Designing an antibody Fv against a Parcubacteria ATP synthase subunit

A lone phenylalanine, set in a strand among hydrophobic and acidic neighbours, marks the binding site on this target, the ATP synthase F1 delta/epsilon subunit N-terminal domain-containing protein from the Parcubacteria group. All structures and outcomes here are model predictions, untested by experiment.

Target sequence: MLRLIVAQVDKTLFEGEITQVTCPGEMGDLTVLSHHAPLVTPLRAGELKIVDHEGVETYIKVTGGILEVGSNTATILL

Starting Fv, numbered sequentially along each chain: VH: QVKLVQSGAEVKKPGASVKVSCKASGYTFTDYGIAWVRQAPGQGLEWIGEIDPEDGDTNYAQKFQGRATMTADTSTSTVYMELSSLRSEDTAVYYCARVYKDPYYMLVWGQGTTVTVSS VL: DIQMTQSPSSLSASVGDRVTITCQASQDNGAYANWYQQKPGKAPKLLIYYNQARLSGVPSRFSGSGSGTDYTFTISSLQPEDIATYYCQQYDNGPWTFGGGTKVEIK

Here is the predicted structure of the unmutated complex.
Amino acid sequence: MLRLIVAQVDKTLFEGEITQVTCPGEMGDLTVLSHHAPLVTPLRAGELKIVDHEGVETYIKVTGGILEVGSNTATILL
Amino acid sequence: QVKLVQSGAEVKKPGASVKVSCKASGYTFTDYGIAWVRQAPGQGLEWIGEIDPEDGDTNYAQKFQGRATMTADTSTSTVYMELSSLRSEDTAVYYCARVYKDPYYMLVWGQGTTVTVSS
Amino acid sequence: DIQMTQSPSSLSASVGDRVTITCQASQDNGAYANWYQQKPGKAPKLLIYYNQARLSGVPSRFSGSGSGTDYTFTISSLQPEDIATYYCQQYDNGPWTFGGGTKVEIK
């Protein structure tokens, strides 16, 4: 499982356990699953695509931000 | 395919009880809650209550406490909602919906069961 | 129980108009809003949950936002197929509550 946090400076906009998130990286889309190697990358405007353990797909609009991938976590600071 | 299929329409007199069934398929029945929501003609949605089929734990809106009873039969993957002491204002379409928790949402709904209470 | 005040109760707009529907919770429990669309004779359809998460298959013209006690649902460019009643739903420590609904019609 992958813990996803989408936040602004002092406000959590989404938090939950997911199986994957696909992010609009400036160098192209990237998909993060559990055990993904650490990285930090800027995001372009677009949509996050989230898949939960039921396979339900949802979208969250983003205007940009920074993706930080840690051990079984993905944090997106808008 | 996750699916919820409800029992057919009911016509009841005031003072009677009604028991509506909701048969689940396409998933592990005990992994998710089932909520019941009703809608009177021309009115909005009204949450009645919720059951966790794993342990039978229930939570009812205060308005329905004492009149609504929800049960689950794991051998048939079916939830039942019984409403007693019926009145004309209980005339509504009754829906079941599967509850996803964390975060909470109701994505899969039954087709609805019309209950009519008239003398 | 938390009360959800949804407004307006009905509206009429032209195709292409921006439509805004609001819900206000009676107290702030760190909750979020889910938004449902319902067409006559059908069960409600979940469009958006957790304020802003839009389900796959829901057109991108639908969006949600909000925090605290104030939540907003927007259709950026109203289409004929969007004629429906829309409901917000919010969680408290007790029962789930729905807003009173907003009936959306085309002029």
């Amino acid at each position: 499982m992958l813990r996803l946090i989408v936040a602004q400076v002092d406000k959590t906009l989404f938090e939950g356990e997911i199986t994957q998130v696909t992010c609009p990286g400036e160098m192209g889309d990237l998909t993060v699953l559990s055990h993904h190697a650490p990285l930090v990358t800027p995001l372009r405007a677009g949509e996050l695509k989230i898949v939960d353990h039921e396979g339900v797909e949802t979208y969250i609009k983003v205007t940009g931000g920074i993706l930080e991938v840690g051990s079984n976590t993905a944090t997106i600071l808008l | 395919q996750v699916k919820l299929v409800q029992s057919g329409a009911e016509v009841k007199k005031p003072g009677a009880s009604v028991k509506v069934s909701c048969k689940a398929s396409g998933y592990t029945f005990t992994d998710y809650g089932i909520a019941w929501v009703r809608q009177a003609p021309g009115q909005g949605l009204e949450w009645i209550g919720e059951i966790d089929p794993e342990d039978g734990d229930t939570n009812y809106a205060q308005k329905f406490q004492g009149r609504a009873t929800m049960t689950a039969d794991t051998s048939t993957s079916t939830v039942y909602m019984e409403l007693s002491s019926l009145r004309s204002e209980d005339t509504a379409v009754y829906y079941c919906a599967r509850v996803y928790k964390d975060p909470y949402y109701m994505l899969v709904w039954g087709q609805g069961t019309t209950v009519t209470v008239s003398s | 129980d938390i009360q959800m005040t949804q407004s307006p109760s009905s509206l009429s707009a032209s195709v292409g108009d921006r439509v805004t529907i609001t819900c206000q919770a009676s107290q702030d429990n760190g909750a979020y809003a889910n938004w449902y669309q319902q067409k006559p004779g059908k069960a409600p359809k979940l469009l958006i949950y957790y304020n802003q998460a839009r389900l796959s298959g829901v057109p991108s013209r639908f969006s949600g936002s909000g925090s605290g006690t104030d939540y907003t649902f927007t259709i950026s460019s109203l289409q004929p197929e969007d004629i429906a009643t829309y409901y917000c739903q919010q969680y408290d420590n007790g029962p789930w509550t729905f807003g009173g609904g907003t009936k959306v019609e085309i002029k």

Initially, light-chain Arg54 and Ser56 pair backbone to backbone with target Tyr59 and Glu57, while light-chain Tyr49 and Tyr50 cover target Phe14. The heavy chain faces target Asp52, His53 and Glu54, with heavy-chain Arg98 forming a salt bridge to the last. Each design is made from, and compared with, the best so far, called the incumbent.

Problem 1. Light-chain Ala53 rests against target Ile60. How does A53L affect the predicted thermodynamic favourability of binding?

Solution. It goes down sharply. Leucine reaches target Phe14 and Thr58 as well as Ile60, but the heavy-chain Arg98 salt bridge and the hydrogen bond from light-chain Tyr49 to target Thr58 disappear. The added bulk probably shifts the whole interface.

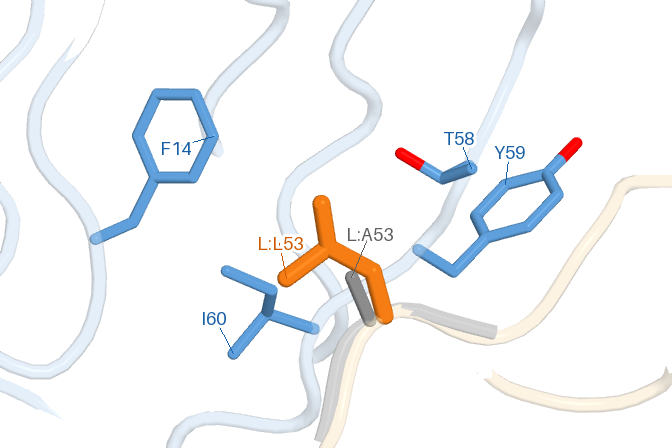
Light-chain A53L beside target Phe14, Thr58 and Ile60, with the old side chain gray, the new one orange and target residues blue. Here and below, any dashes link polar atoms that lie close in one sampled model; a bond that most other predictions lack is treated as absent in the text.

Problem 2. Heavy-chain Tyr32 hydrogen-bonds to target Glu54. Light-chain Tyr50 covers target Leu13 and Phe14, while light-chain Leu55 and Ser56 meet target Thr58 and Glu57, respectively. Is the predicted effect on affinity of heavy-chain Y32L with light-chain Y50R, L55Q and S56A positive, negative, or null?

Solution. Strongly negative. No reliable binding arrangement emerges. Losing two contacting aromatic rings may contribute, but no single mutation can be blamed.

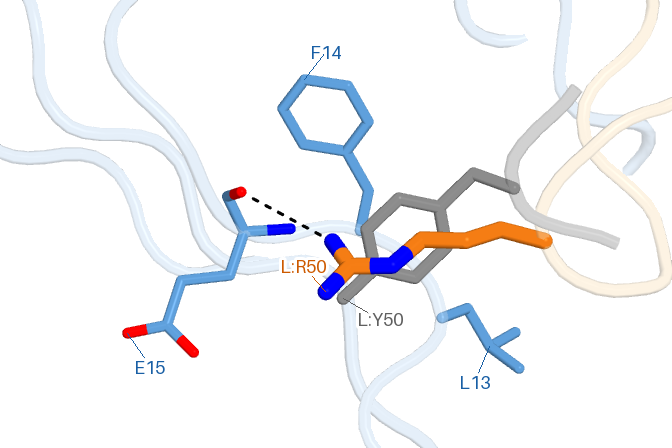
Light-chain Y50R near target Leu13, Phe14 and Glu15.

Problem 3. Heavy-chain Tyr100 and Tyr105 hydrogen-bond to target His53 and Asp52, respectively, and light-chain Tyr50 and Leu55 lie on the target's strands. Do heavy-chain Y100E and Y105L with light-chain Y50F and L55I improve complementarity at the interface?

Solution. No, predicted binding worsens greatly, and the Fv cannot be placed with confidence. A glutamate facing an acidic loop is a plausible cause, though it is not tested alone.

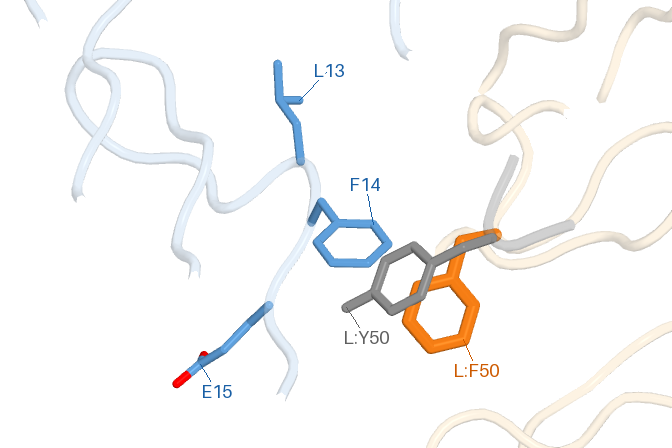
Light-chain Y50F, overlaid on the incumbent's pose, near target Leu13, Phe14 and Glu15.

Problem 4. Heavy-chain Y100R and Y105I replace the same loop-binding tyrosines, while heavy-chain T58S and light-chain D92Y alter residues without lasting target contact. What happens to the computed favourability of binding?

Solution. It falls steeply. Heavy-chain Arg100 forms salt bridges with target Asp52 and Glu54, but heavy-chain Ile105 finds no partner, Arg98 loses its bridge, and Leu107 leaves target Val56. The losses seem to outweigh the new charge pairs.

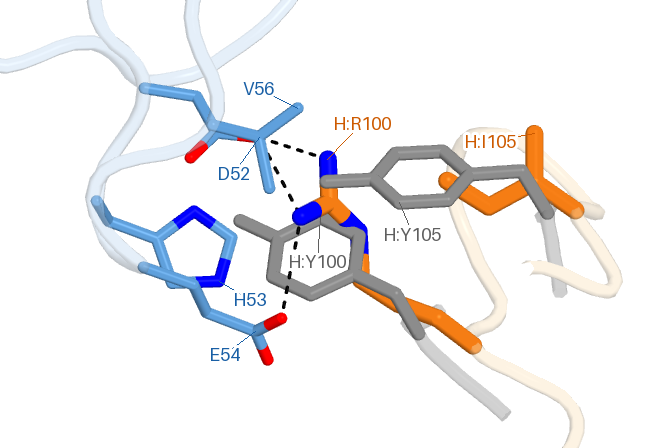
Heavy-chain Y100R and Y105I with target Asp52, His53, Glu54 and Val56.

Problem 5. Heavy-chain Tyr105 hydrogen-bonds to target Asp52. Is the effect of Y105K on predicted affinity positive, negative, or null?

Solution. Essentially null, so the incumbent stays. Lysine makes a salt bridge to the same aspartate, apparently an even trade. Elsewhere, light-chain Ala53 gains contact with target Phe14 as light-chain Leu55 leaves target Thr58.

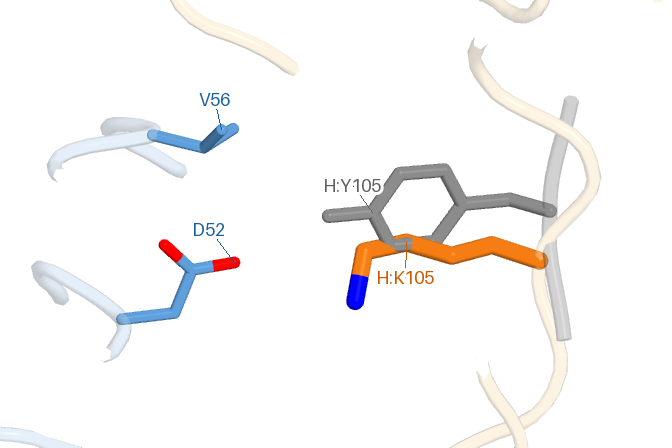
Heavy-chain Y105K near target Asp52 and Val56.

Problem 6. Light-chain Ala53 presents a methyl group to target Ile60. Does A53R improve complementarity?

Solution. No, modelled binding is far worse. The pose is too uncertain to read contacts from, but the failure of both leucine and arginine suggests that this position has little room.

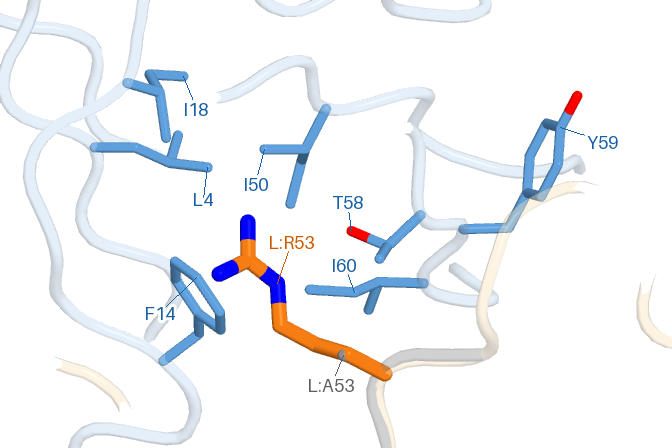
Light-chain A53R, overlaid on the incumbent's pose, among target Phe14, Ile50, Thr58 and Ile60.

Problem 7. Heavy-chain Pro103, in CDR-H3, has no persistent contact with the target. How does P103Y affect the predicted favourability of binding?

Solution. It goes up, and this design becomes the incumbent. The tyrosine lies against target Phe14 and hydrogen-bonds to the backbone of Glu15. Its reach probably more than repays the lost bond between heavy-chain Tyr105 and target Asp52.

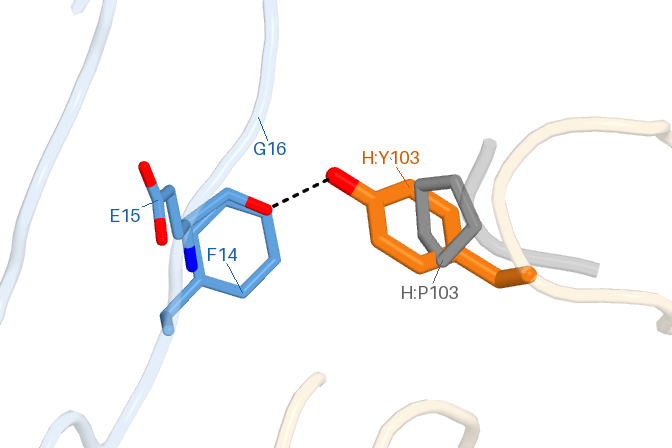
Heavy-chain P103Y beside target Phe14, Glu15 and Gly16.

Problem 8. Light-chain Ala33 does not engage the target. Is the effect of A33V on expected affinity positive, negative, or null?

Solution. Negative. Valine makes no contact either, yet heavy-chain Leu107 leaves target Val56, and light-chain Gln52 loses a hydrogen bond to the backbone of target Leu13. The effect is presumably indirect, through packing within the Fv.

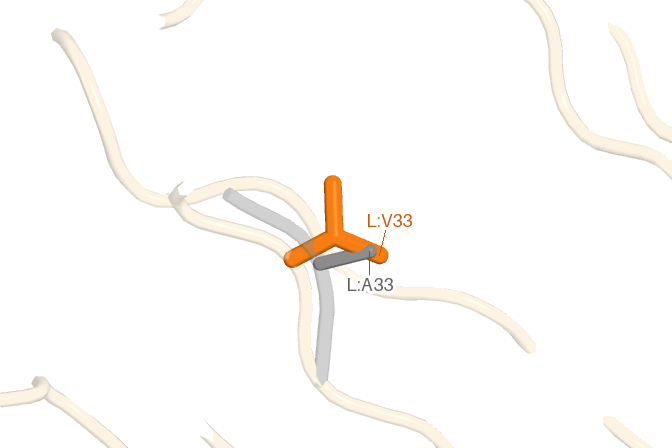
Light-chain A33V, with no target residue near enough to draw.

Problem 9. Light-chain Asn51, in CDR-L2, has no regular partner on the target. Does N51D improve complementarity?

Solution. Yes, predicted binding improves, and the mutation joins heavy-chain P103Y in the incumbent. Aspartate forms a salt bridge with target Lys11, while light-chain Tyr50 gains contact with target Leu13 and a hydrogen bond to the Glu15 backbone. Adding a complementary charge without extra bulk likely explains the gain.

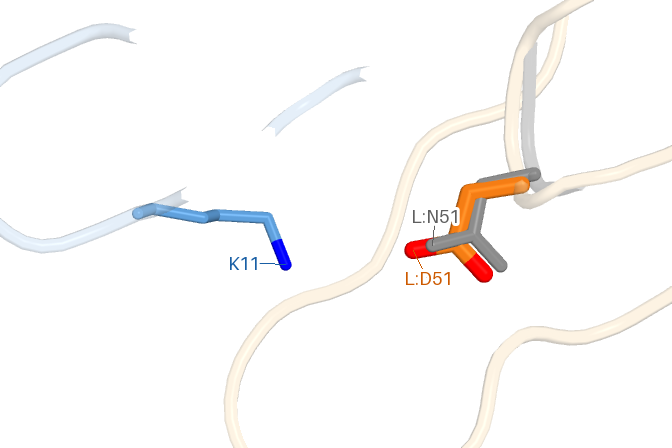
Light-chain N51D with target Lys11.

Problem 10. Light-chain Ser56 touches target Glu57 and pairs with its backbone. How does S56L affect the modelled favourability of binding?

Solution. It drops greatly. Leucine keeps both interactions and also touches target Tyr59, so the contacts do not explain the loss.

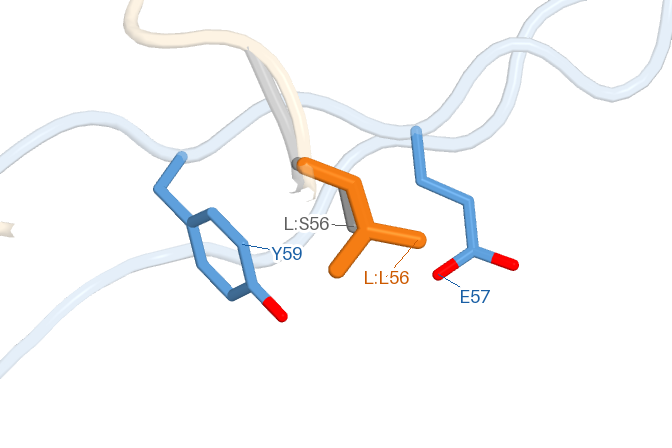
Light-chain S56L beside target Glu57 and Tyr59.

Problem 11. Light-chain Tyr49, a framework residue, lies against target Phe14 and Thr58 and hydrogen-bonds to the latter. Is the predicted effect of Y49L on affinity positive, negative, or null?

Solution. Strongly negative. Leucine retains only the packing against target Thr58. Despite new contacts elsewhere, heavy-chain Arg98, Tyr103 and Leu107 all lose interactions, suggesting that the ring and hydroxyl help seat both chains.

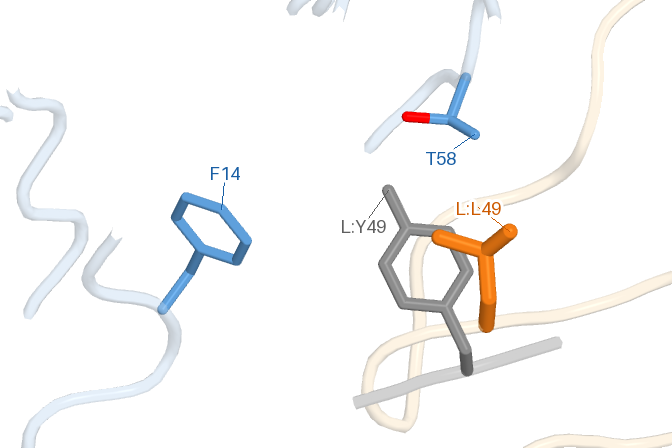
Light-chain Y49L with target Phe14 and Thr58.

Problem 12. Heavy-chain Tyr103 rests on target Phe14. Does Y103F, which removes its hydroxyl, improve complementarity?

Solution. No, predicted binding is about unchanged, and tyrosine stays. Phenylalanine still meets target Phe14 and also touches Gly16 and Ile18, so the ring appears to matter more than the hydroxyl.

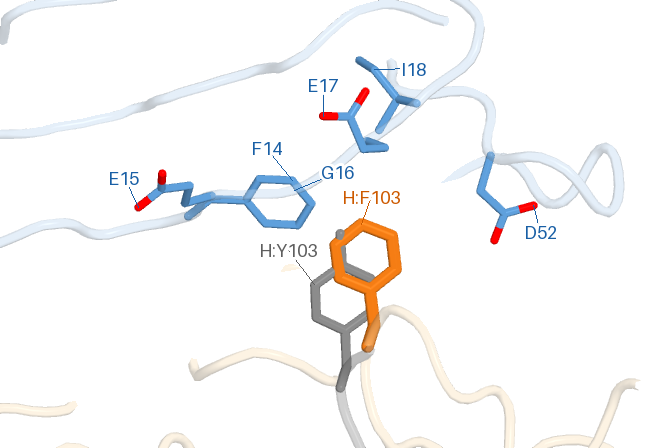
Heavy-chain Y103F near target Phe14, Gly16 and Ile18.

Problem 13. Heavy-chain Tyr103 contacts target Phe14, and light-chain Asp51 pairs with target Lys11. Light-chain Gln52 only grazes the target, and heavy-chain Gly33 is unengaged. How do heavy-chain G33D and Y103G with light-chain D51N and Q52E affect the computed favourability of binding?

Solution. It goes far down. The ring contact and salt bridge vanish, and neither new acidic residue finds a firm partner. Undoing both earlier gains is the likely cause, though the mutations cannot be separated.

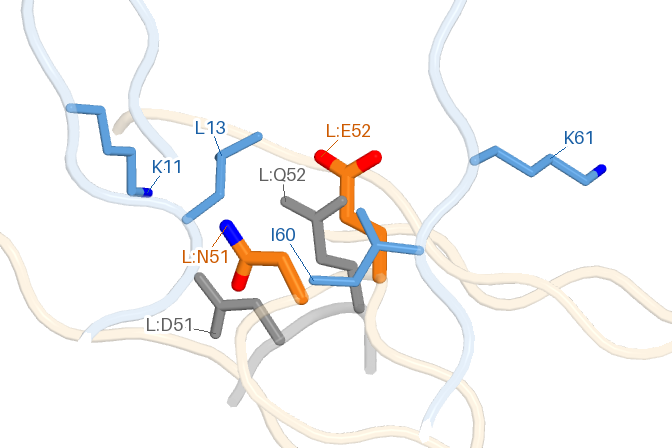
Light-chain Q52E and D51N with target Lys11, Leu13, Ile60 and Lys61.

Problem 14. Heavy-chain Tyr100 now hydrogen-bonds to target Asp52 and leans on His53, while light-chain Ala53 brushes target Tyr59 and Ile60. Heavy-chain Asp57 and light-chain Asn93 lack stable contacts. Is the effect of heavy-chain D57E and Y100R with light-chain A53L and N93D on predicted affinity positive, negative, or null?

Solution. Negative. The arginine again bridges target Asp52 and Glu54, and the leucine reaches target Phe14, Thr58 and Ile60. However, the heavy-chain Arg98 bridge and light-chain Tyr49 hydrogen bond break, as with A53L alone. Heavy-chain Asp102 also approaches target Glu54, which may add repulsion.

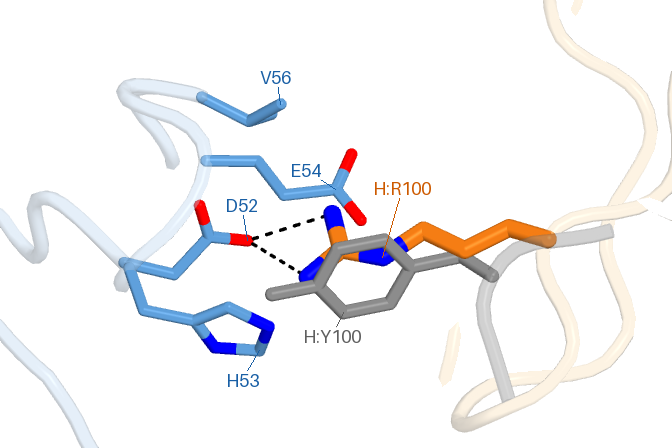
Heavy-chain Y100R near target Asp52, His53 and Glu54.

Problem 15. Light-chain Leu55 sits against target Thr58. Does L55T improve complementarity?

Solution. No, modelled binding worsens markedly. Threonine merely skims target Glu57, and light-chain Tyr50 loses its bond to target Glu15. The longer, nonpolar leucine may support the surrounding loop.

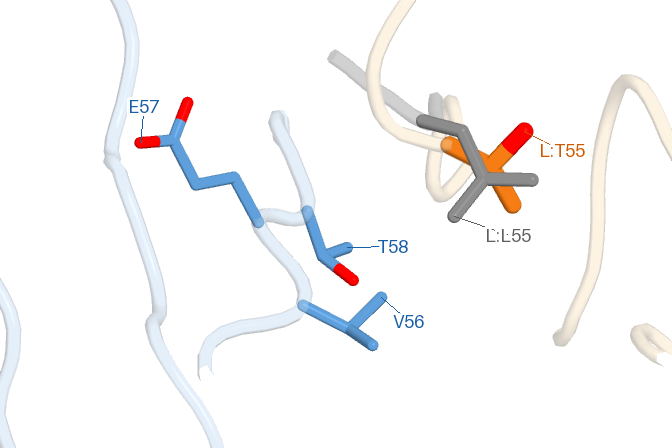
Light-chain L55T beside target Val56, Glu57 and Thr58.

Problem 16. Heavy-chain Tyr32 hydrogen-bonds to target His53 and Glu54, and heavy-chain Tyr100 to target Asp52. Heavy-chain Tyr105 now makes only glancing contact, and light-chain Pro95 has no partner. How do heavy-chain Y32R, Y100R and Y105I with light-chain P95V affect the predicted favourability of binding?

Solution. It goes up, and all four mutations enter the incumbent. Heavy-chain Arg32 hydrogen-bonds to target His53 and forms a salt bridge with Glu54, while heavy-chain Arg100 bridges target Asp52 and Glu54. Heavy-chain Tyr103 also gains a bond to target Asp52. Unlike in the earlier Y100R designs, heavy-chain Arg98 keeps its bridge. The combined positive charge probably suits the acidic loop, but no mutation earns the credit alone.

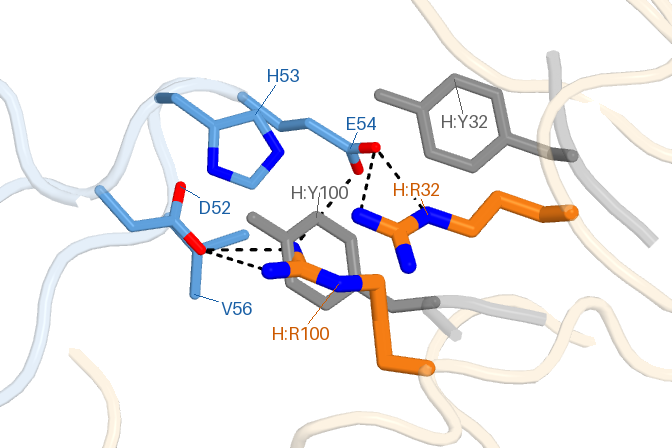
Heavy-chain Y100R and Y32R with target Asp52, His53 and Glu54.

Problem 17. Heavy-chain Arg32 holds target His53 and Glu54. Light-chain Tyr32 covers target Lys11 and Thr12, light-chain Tyr50 bonds to the backbone of target Glu15, and light-chain Leu55 now just grazes the surface. Is the predicted effect on affinity of heavy-chain R32N with light-chain Y32T, Y50F and L55K positive, negative, or null?

Solution. Negative. Asparagine offers target Glu54 a hydrogen bond in place of a salt bridge, and the new threonine and lysine scarcely reach the target. Phenylalanine preserves packing against target Leu13 and Phe14 but loses the bond to Glu15. These losses probably accumulate.

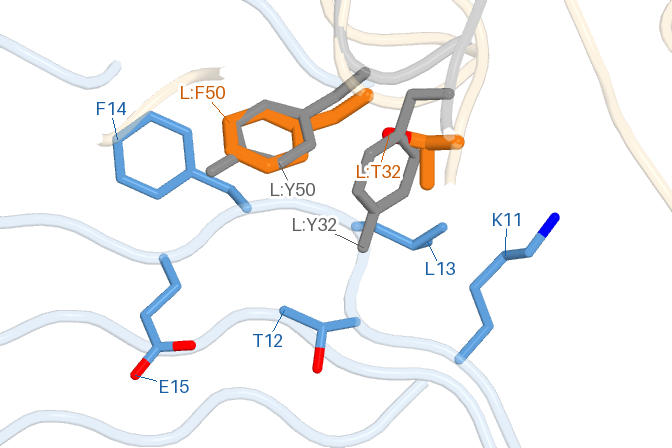
Light-chain Y50F and Y32T along target Lys11 to Glu15.

Problem 18. Light-chain Arg54 forms a salt bridge with target Glu47, and both lies against target Tyr59 and pairs with its backbone. Does R54P improve complementarity?

Solution. No, predicted binding is much worse, with no dependable pose. Proline has neither the charge nor a backbone NH, so it probably disrupts both the salt bridge and the strand pairing.

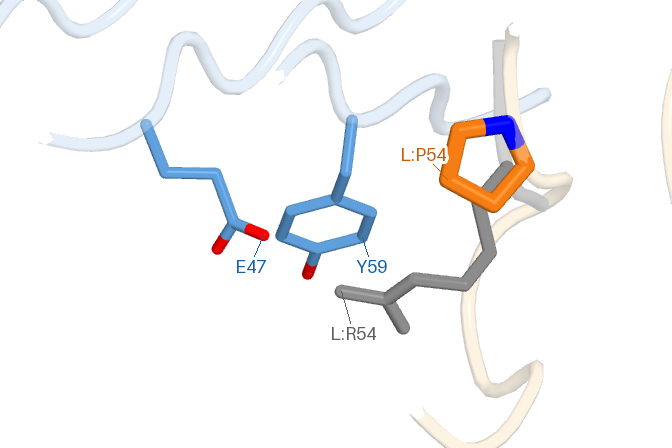
Light-chain R54P near target Glu47 and Tyr59.

The best design overall is that of Problem 16, predicted to bind far better than the start. It carries heavy-chain Y32R, Y100R, P103Y and Y105I, with light-chain N51D and P95V.

Final Fv: VH: QVKLVQSGAEVKKPGASVKVSCKASGYTFTDRGIAWVRQAPGQGLEWIGEIDPEDGDTNYAQKFQGRATMTADTSTSTVYMELSSLRSEDTAVYYCARVRKDYYIMLVWGQGTTVTVSS VL: DIQMTQSPSSLSASVGDRVTITCQASQDNGAYANWYQQKPGKAPKLLIYYDQARLSGVPSRFSGSGSGTDYTFTISSLQPEDIATYYCQQYDNGVWTFGGGTKVEIK

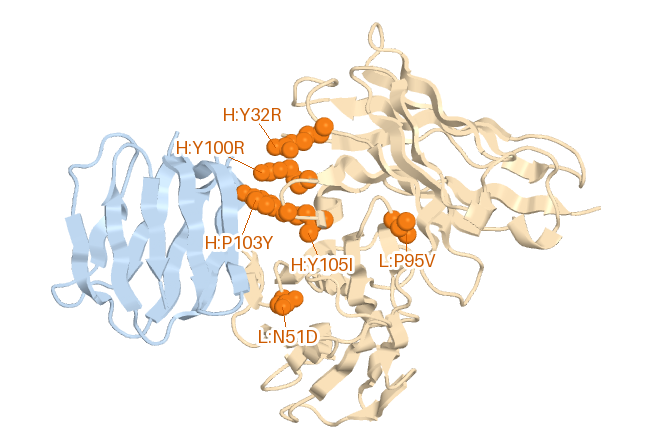
The final complex, with the target pale blue, the binder pale orange and side chains that differ from the start as orange spheres.

The predictions favour a binder that pairs with the target's strand through light-chain Arg54 and Ser56, keeping a small alanine at light-chain 53 and leucine at 55. They favour aromatic rings around target Phe14: light-chain Tyr49 and Tyr50, with tyrosine or phenylalanine at heavy-chain 103. They also favour complementary charges, with light-chain Asp51 facing target Lys11 and heavy-chain Arg32, Arg98 and Arg100 together facing the loop that bears target Asp52 and Glu54.

They disfavour extra bulk at light-chain 33, 53 or 56, proline at light-chain 54, and new contacts gained at the expense of the heavy-chain Arg98 salt bridge.